# Reading a nanobody interface, edit by edit

The surface this nanobody covers combines a nonpolar helical patch, exposed strand edges and an arginine-rich stretch near the N-terminus. It belongs to a cyclic diguanosine monophosphate-binding protein from Rhodanobacteraceae.

Target sequence: MEASRPSGERRRFQRIALQGAVKLYARDGSWPADLIDLSLRGVLVSHPAGCDQPPGTRFRMDLRIFENLPVSMGVSLMRSDATQLAFAWDRIDLDSFARLKRLLELNVEQPELLHRELTELGR

Starting nanobody: QVQLQESGGGLVQPGGSLRLSCAASGSISSSNRVGWYRQAPGKQREPVAISFVSGSTSYAEPVKGRFTISRDNAQNKVYLQMNSLKPEDTAVYYCWLLNVRDDTESWGQGTQVTVSS

Predicted starting complex, target first:
């Protein structure tokens, strides 16, 4: 097992475009959405019908990528337009954060494999 | 590029307290993400405490109520106050920072914490 053991090492994580199912939860309801891209700072999703929440609204987000383990996290809405919602990560439980970070580490460590997958998904 | 250096580790008896300190070579403004990870012998490095947007914090379940992350932006330091320490808290503790400008992470060298009677 090659655990992440960089001592003093700096790693850059890139925003990646992935296909995934999203469920958003707020006080007033829940909405399905599609994942557009993600990074360690935030996530971009499709704007679901009927979700008229203002920037600053806190949601819980359930995210499933490639039929892998679901990731549950708290997010804050930063921007919205007619087609997209942009969120920043907020109050994410650490198990979910570890899973997200692992996904993004694979993107760095095996970029040609992930790059090919993203190219096929980005049609 | 931010460099991180931990201090404050050591040997302590069960039930004791330690305060870990992490000095950063650059700014750790309130918008940066900072945290602490630990790695016990034979285990993967795991998150312990992370400060997110606007100072929101999350803690690993085994440390909730016992550990507190805080920061001093004027001195570019991050702290982990560890109370009611248990033998299972024995690990190398690493300071971690996510640079908000370019989505890069930085790690410290680690400081050993040993909880033993």

All structures and outcomes here are computed predictions, and real binding may differ. Numbering is sequential along each chain, with no antibody scheme. Target residues are marked as such, and all others are the binder's. Each round edits, and is compared with, the working design: the best so far.

## Round 1

Problem: In CDR2, Ser58 hydrogen-bonds to the target's Ile92 backbone and rests on its Leu94, which Tyr59 grazes. Leu98 in CDR3 contacts target Leu40. With S58F, Y59V and L98W, is the predicted hold any different?

Solution: Yes, it weakens, and no reliable pose emerges. Two enlarged side chains may crowd the interface, but no edit can be singled out.

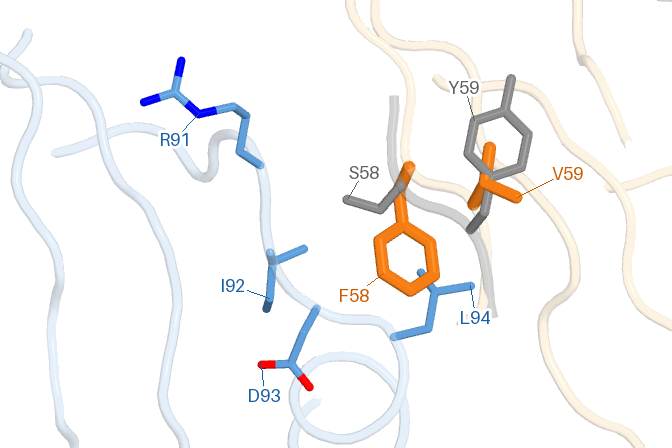
S58F and Y59V overlaid on the earlier pose near target Ile92 and Leu94, with old side chains gray, new ones orange and target residues blue. These views use one predicted model apiece and draw its polar contacts as dashes; a bond that most other predictions lack is treated as absent in the text.

## Round 2

Problem: In CDR2, Ser54 has no steady contact, while Ser56 and Ser58 hydrogen-bond to target Asp90 and Ile92. Would S54G, S56M and S58A give a stronger or weaker predicted binder?

Solution: Weaker, with an uncertain pose. Removing both hydrogen-bonding hydroxyls may loosen the loop.

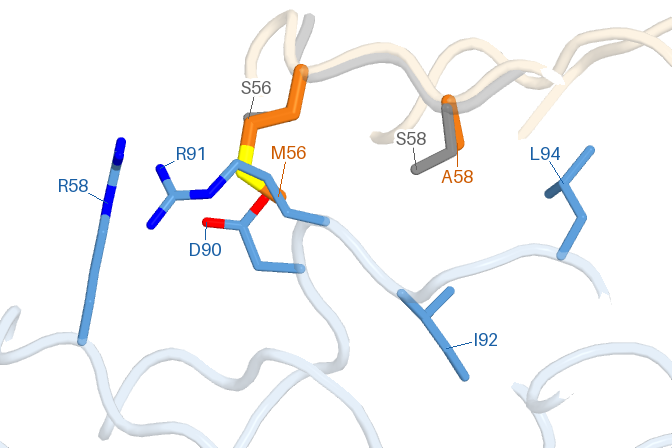
S56M and S58A overlaid on the earlier pose near target Asp90, Ile92 and Leu94.

## Round 3

Problem: Tyr59 only brushes target Leu94. What happens to predicted binding with Y59F?

Solution: It improves, and Y59F is kept. Phe59 touches just as lightly, and Thr104 loses a hydrogen bond to target Arg10, so the contacts leave the gain unexplained.

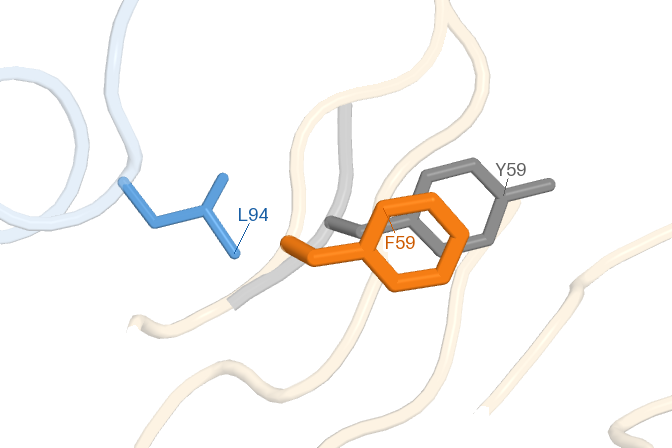
Y59F beside target Leu94.

## Round 4

Problem: Phe59 grazes target Leu94. Val100 in CDR3 lies against target Arg41 and hydrogen-bonds to it through its backbone. Is it true that F59L and V100F leave predicted binding unaffected?

Solution: No, it drops. Leu59 still grazes, while Phe100 keeps the hydrogen bond but loses the packing. The ring may fit poorly, though F59L could also contribute.

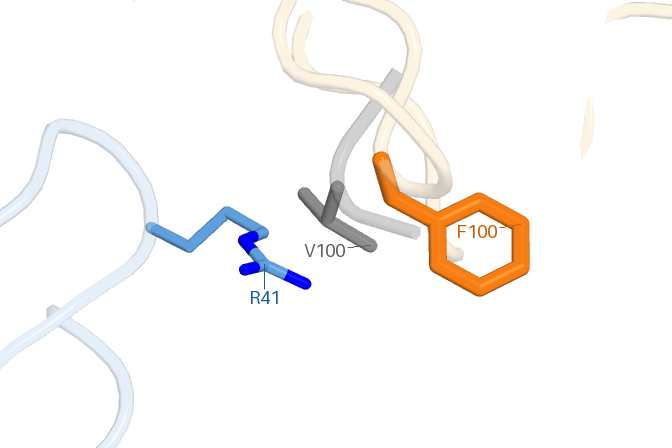
V100F beside target Arg41.

## Round 5

Problem: Ser106 in CDR3 skims target Glu9 and Arg10. Suppose we introduce S106W: what happens to modelled binding?

Solution: It decreases. Trp106 packs against target Arg10, but Gln1 loses that contact, Phe52 leaves target Phe97, and Ser56 loses its bond to target Asp90. Here the losses appear to outweigh the gain.

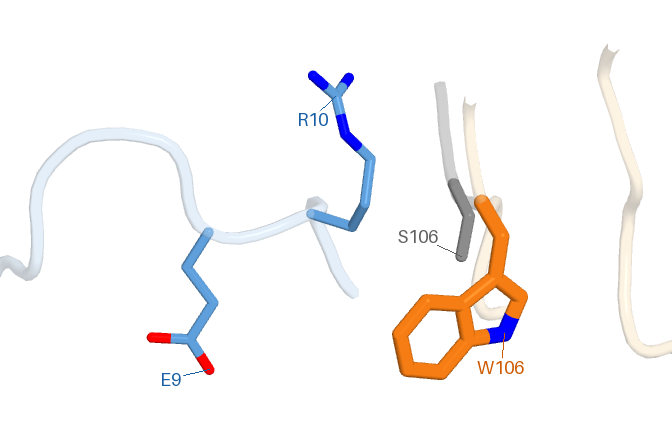
S106W near target Glu9 and Arg10.

## Round 6

Problem: Arg33 in CDR1 leans on target Arg41 and hydrogen-bonds to its backbone. Does R33K leave predicted affinity intact?

Solution: Yes, roughly. Lys33 bonds to the backbones of target Leu40 and Arg41, apparently an even trade. The working design keeps Arg33.

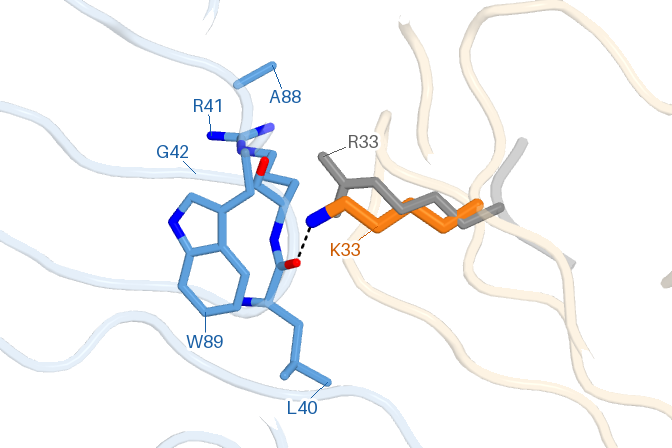
R33K near target Leu40 and Arg41.

## Round 7

Problem: In the working design, Ser54 hydrogen-bonds to target Asp90. If we swap in S54V, does the predicted hold change?

Solution: Yes, it holds better, and S54V is kept. Val54 has no steady contact, and Glu61 approaches the like-charged target Asp93, so the contacts do not explain the benefit.

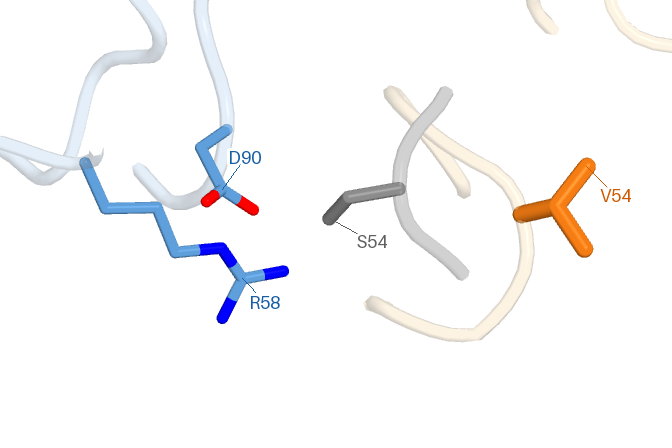
S54V near target Arg58 and Asp90.

## Round 8

Problem: Trp96 in CDR3 packs against target Phe97. Would W96Y make the predicted binder stronger or weaker?

Solution: Much weaker, with no dependable pose. Tyrosine's smaller ring and polar hydroxyl probably cover this nonpolar patch less well.

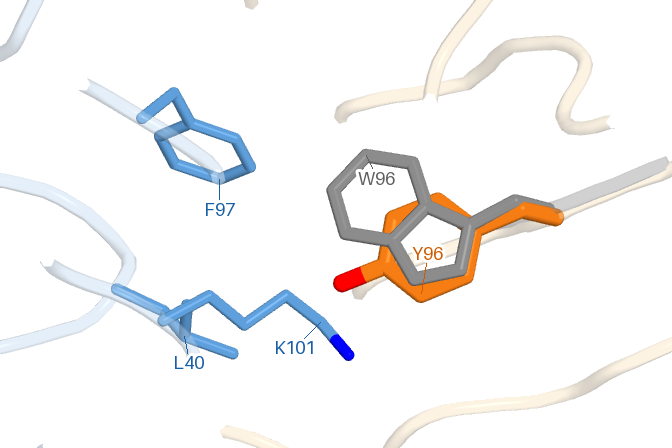
W96Y overlaid on the earlier pose near target Leu40, Phe97 and Lys101.

## Round 9

Problem: Ser56 hydrogen-bonds to target Asp90 and Arg91. Asp103 in CDR3 packs and pairs backbones with target Phe13 and forms a salt bridge with target Arg41. Ser106 skims target Glu9 and Arg10. What happens to predicted binding with S56G, D103E and S106W?

Solution: It gets far weaker, and the pose shifts. Glu103 retains the backbone pairing and salt bridge, and Trp106 meets target Arg10. Gly56 has no steady contact, however, and packing on target Trp89 and Ala98 disappears. Losing the serine's bonds may destabilize this particular combination.

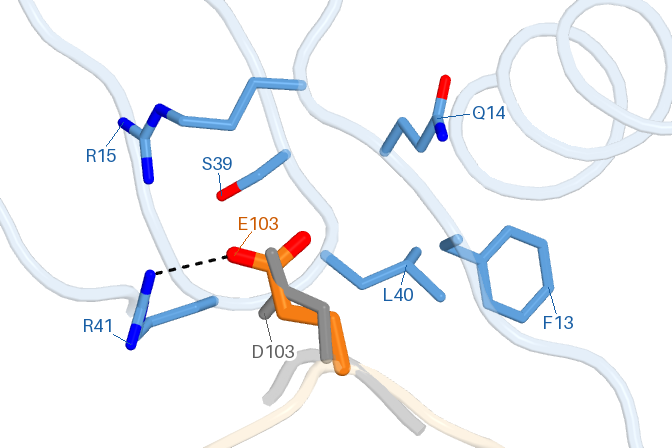
D103E near target Phe13, Arg15 and Arg41.

## Round 10

Problem: Arg33 now just grazes target Ala88. Asp103 engages target Phe13 and Arg41, and Ser106 skims target Glu9 and Arg10. Is it true that R33T, D103E and S106W leave predicted binding unaffected?

Solution: No, it rises, and all three are kept. Thr33 has no steady contact, and Trp106 rests on target Arg10. The longer Glu103 keeps the backbone pairing and salt bridge, adding hydrogen bonds to the target's Ser39 and Leu40 backbone. Trp96 also reaches target Lys101. The richer network may help, but round 9 shares two of these edits, so their value evidently depends on context.

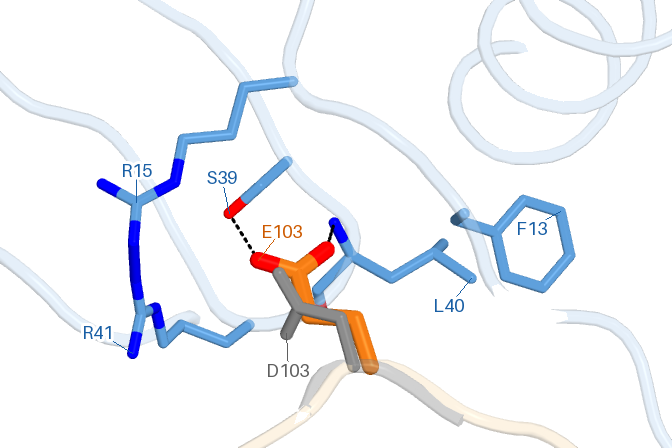
D103E near target Phe13, Ser39, Leu40 and Arg41.

## Round 11

Problem: Val100 sits against target Arg41. Suppose we introduce V100R: what happens to modelled binding?

Solution: It decreases. Arg100 still packs there but brings two positive charges together, and Glu103 loses its bond to the target's Leu40 backbone. Repulsion is a plausible cause.

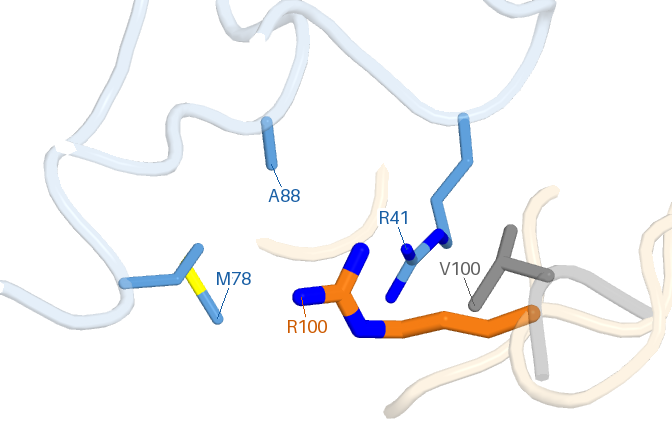
V100R near target Arg41, Met78 and Ala88.

## Round 12

Problem: Val53 in CDR2 has no steady contact. Ser56 hydrogen-bonds to the target's Asp90 and Arg91 backbone. Do V53F and S56G leave predicted affinity as it is?

Solution: No, it increases, and both are kept. Phe53 packs against target Arg41, Met78 and Ala88, Gly56 bonds to target Asp90 through its backbone, and Val54 reaches target Ser76. The ring probably covers unused nonpolar surface, though neither edit is tested alone.

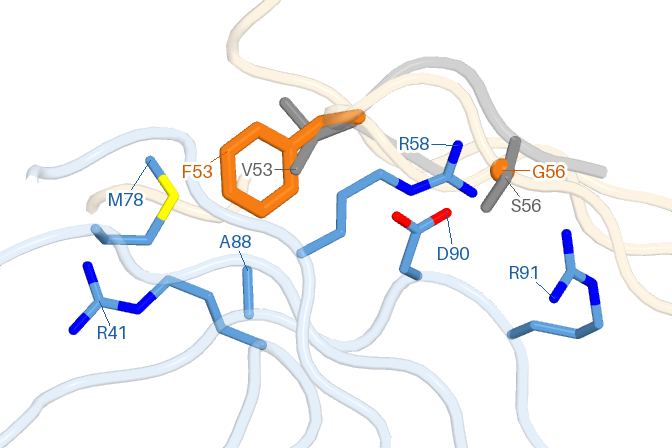
V53F and S56G near target Arg41, Met78, Ala88 and Asp90.

## Round 13

Problem: Phe52 in CDR2 contacts target Trp89, Asp90, Ile92 and Phe97. Phe53 covers target Arg41, Met78 and Ala88, and Val100 also meets that arginine. With F52Y, F53R and V100T, is the predicted hold different?

Solution: Yes, it weakens. Tyr52 gains a hydrogen bond to the target's Ile92 backbone but leaves its Phe97. Arg53 only grazes target Met78 and Ala88, and Thr100 trades packing for a backbone hydrogen bond. The polar gains seem not to repay the lost packing.

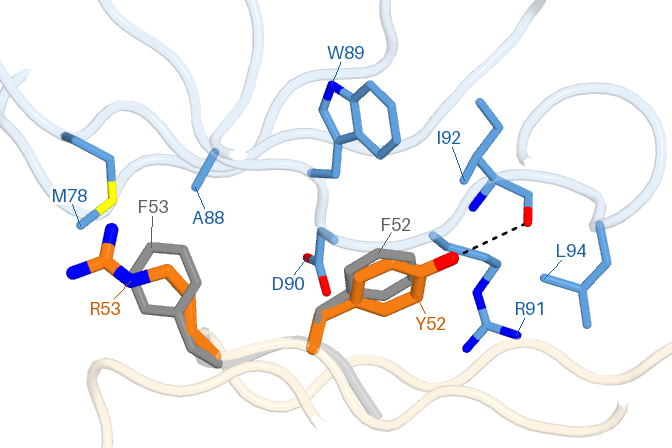
F52Y and F53R near target Met78, Ala88, Trp89 and Ile92.

## Round 14

Problem: Phe59 brushes target Leu94. Glu103 hydrogen-bonds to target Phe13, Ser39 and Leu40, and its salt bridge is now with target Arg15. Would F59P and E103M give a stronger or weaker predicted binder?

Solution: Far weaker, in a shifted pose. Met103 abandons the polar network to lie against target Leu40, Lys101, Leu104 and Glu105. That loss probably matters, although Pro59, still barely in contact, may also distort its strand.

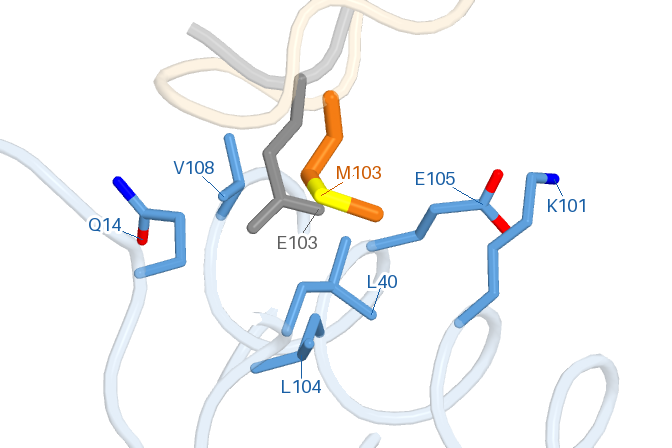
E103M near target Leu40, Lys101, Leu104 and Glu105, with the old binder overlaid on the new pose.

## Round 15

Problem: Gly55 in CDR2 grazes target Asp90, and Val100 rests on target Arg41. What happens to predicted binding with G55D and V100T?

Solution: It is roughly unchanged, and neither edit is kept. Asp55 has no steady contact, while Thr100 preserves the packing, plausibly because it resembles valine in shape. Gains and losses elsewhere seem to cancel.

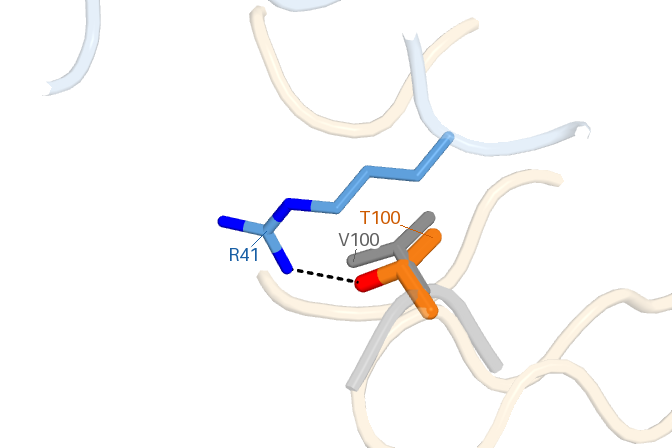
V100T beside target Arg41.

## Round 16

Problem: In CDR3, the backbone of Asp102 hydrogen-bonds to target Arg12. The binder's Glu105 pairs backbones with target Arg11, packs on target Phe13 and forms salt bridges with target Arg11 and Lys101, though it lies near the target's own Glu105. Is it true that D102R and E105W leave predicted binding unaffected?

Solution: No, it drops sharply, and no credible pose remains. Removing two acids and adding an arginine likely suits this positive surface badly.

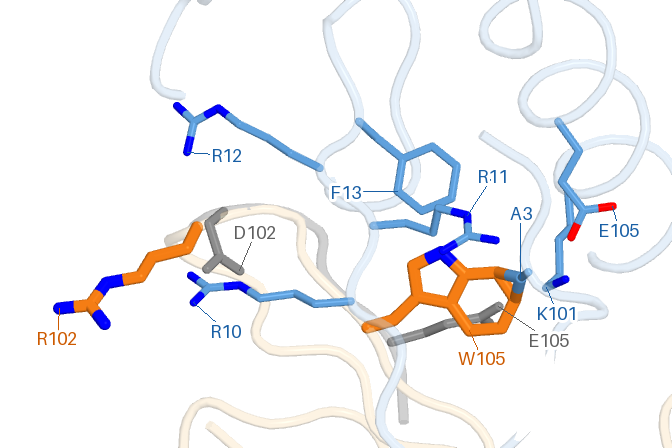
D102R and E105W near target Arg11, Arg12, Phe13 and Lys101.

## Round 17

Problem: Val54 now contacts target Ser76, Met78 and Asp90, and the binder's Glu105 bridges target Arg11 and Lys101. Suppose we introduce V54P and E105L: what happens to modelled binding?

Solution: It decreases greatly, again without a reliable pose. Leucine cannot form those salt bridges, which fits round 16, but proline could also disrupt CDR2.

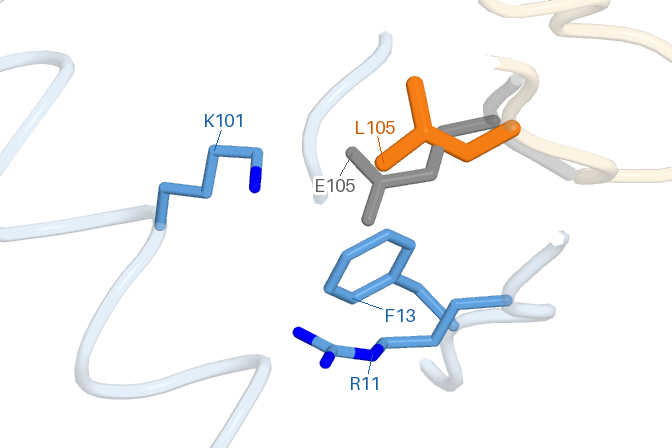
E105L overlaid on the earlier pose near target Arg11, Phe13 and Lys101.

## What the target wants

The best design comes from round 12 and carries R33T, V53F, S54V, S56G, Y59F, D103E and S106W. Its interface is confidently modelled, and its predicted binding is far better than at the start.

Final nanobody: QVQLQESGGGLVQPGGSLRLSCAASGSISSSNTVGWYRQAPGKQREPVAISFFVGGTSFAEPVKGRFTISRDNAQNKVYLQMNSLKPEDTAVYYCWLLNVRDETEWWGQGTQVTVSS

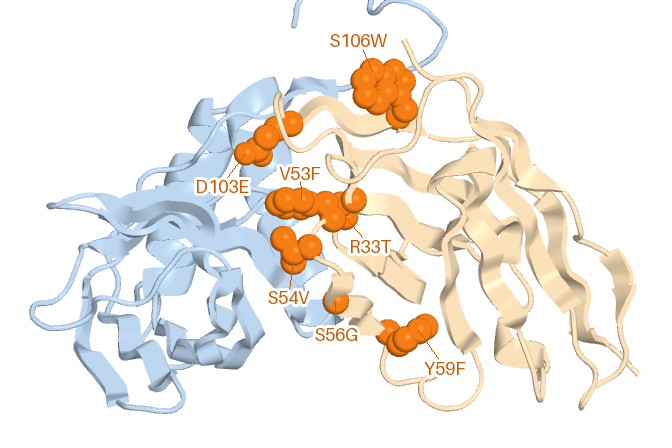
The final complex, with the target pale blue, the binder pale orange and the changed side chains as orange spheres.

The predictions favor nonpolar cover for the target's helical patch: Trp96 and Phe52 on its Phe97, and Pro47 and Ile50 on its Leu94. Beside these, they favor an aromatic ring at 53 over target Met78 and Ala88, valine at 54, and Leu98 against target Leu40. Ser58 and the Gly56 backbone supply hydrogen bonds to target Ile92 and Asp90. Phenylalanine is preferred at 59, for reasons the contacts do not show.

Along the target's positive N-terminal stretch, the predictions favor glutamates at binder positions 103 and 105, combining backbone pairing with salt bridges. Position 100 suits a small, uncharged side chain against target Arg41, and Trp106 appears only in one favorable combination.

They disfavor tyrosine at 96 and arginine at 100. Less certainly, because those edits come in groups, they disfavor replacing Ser58, making 52 and 53 polar, removing the CDR3 acids or putting proline in CDR2.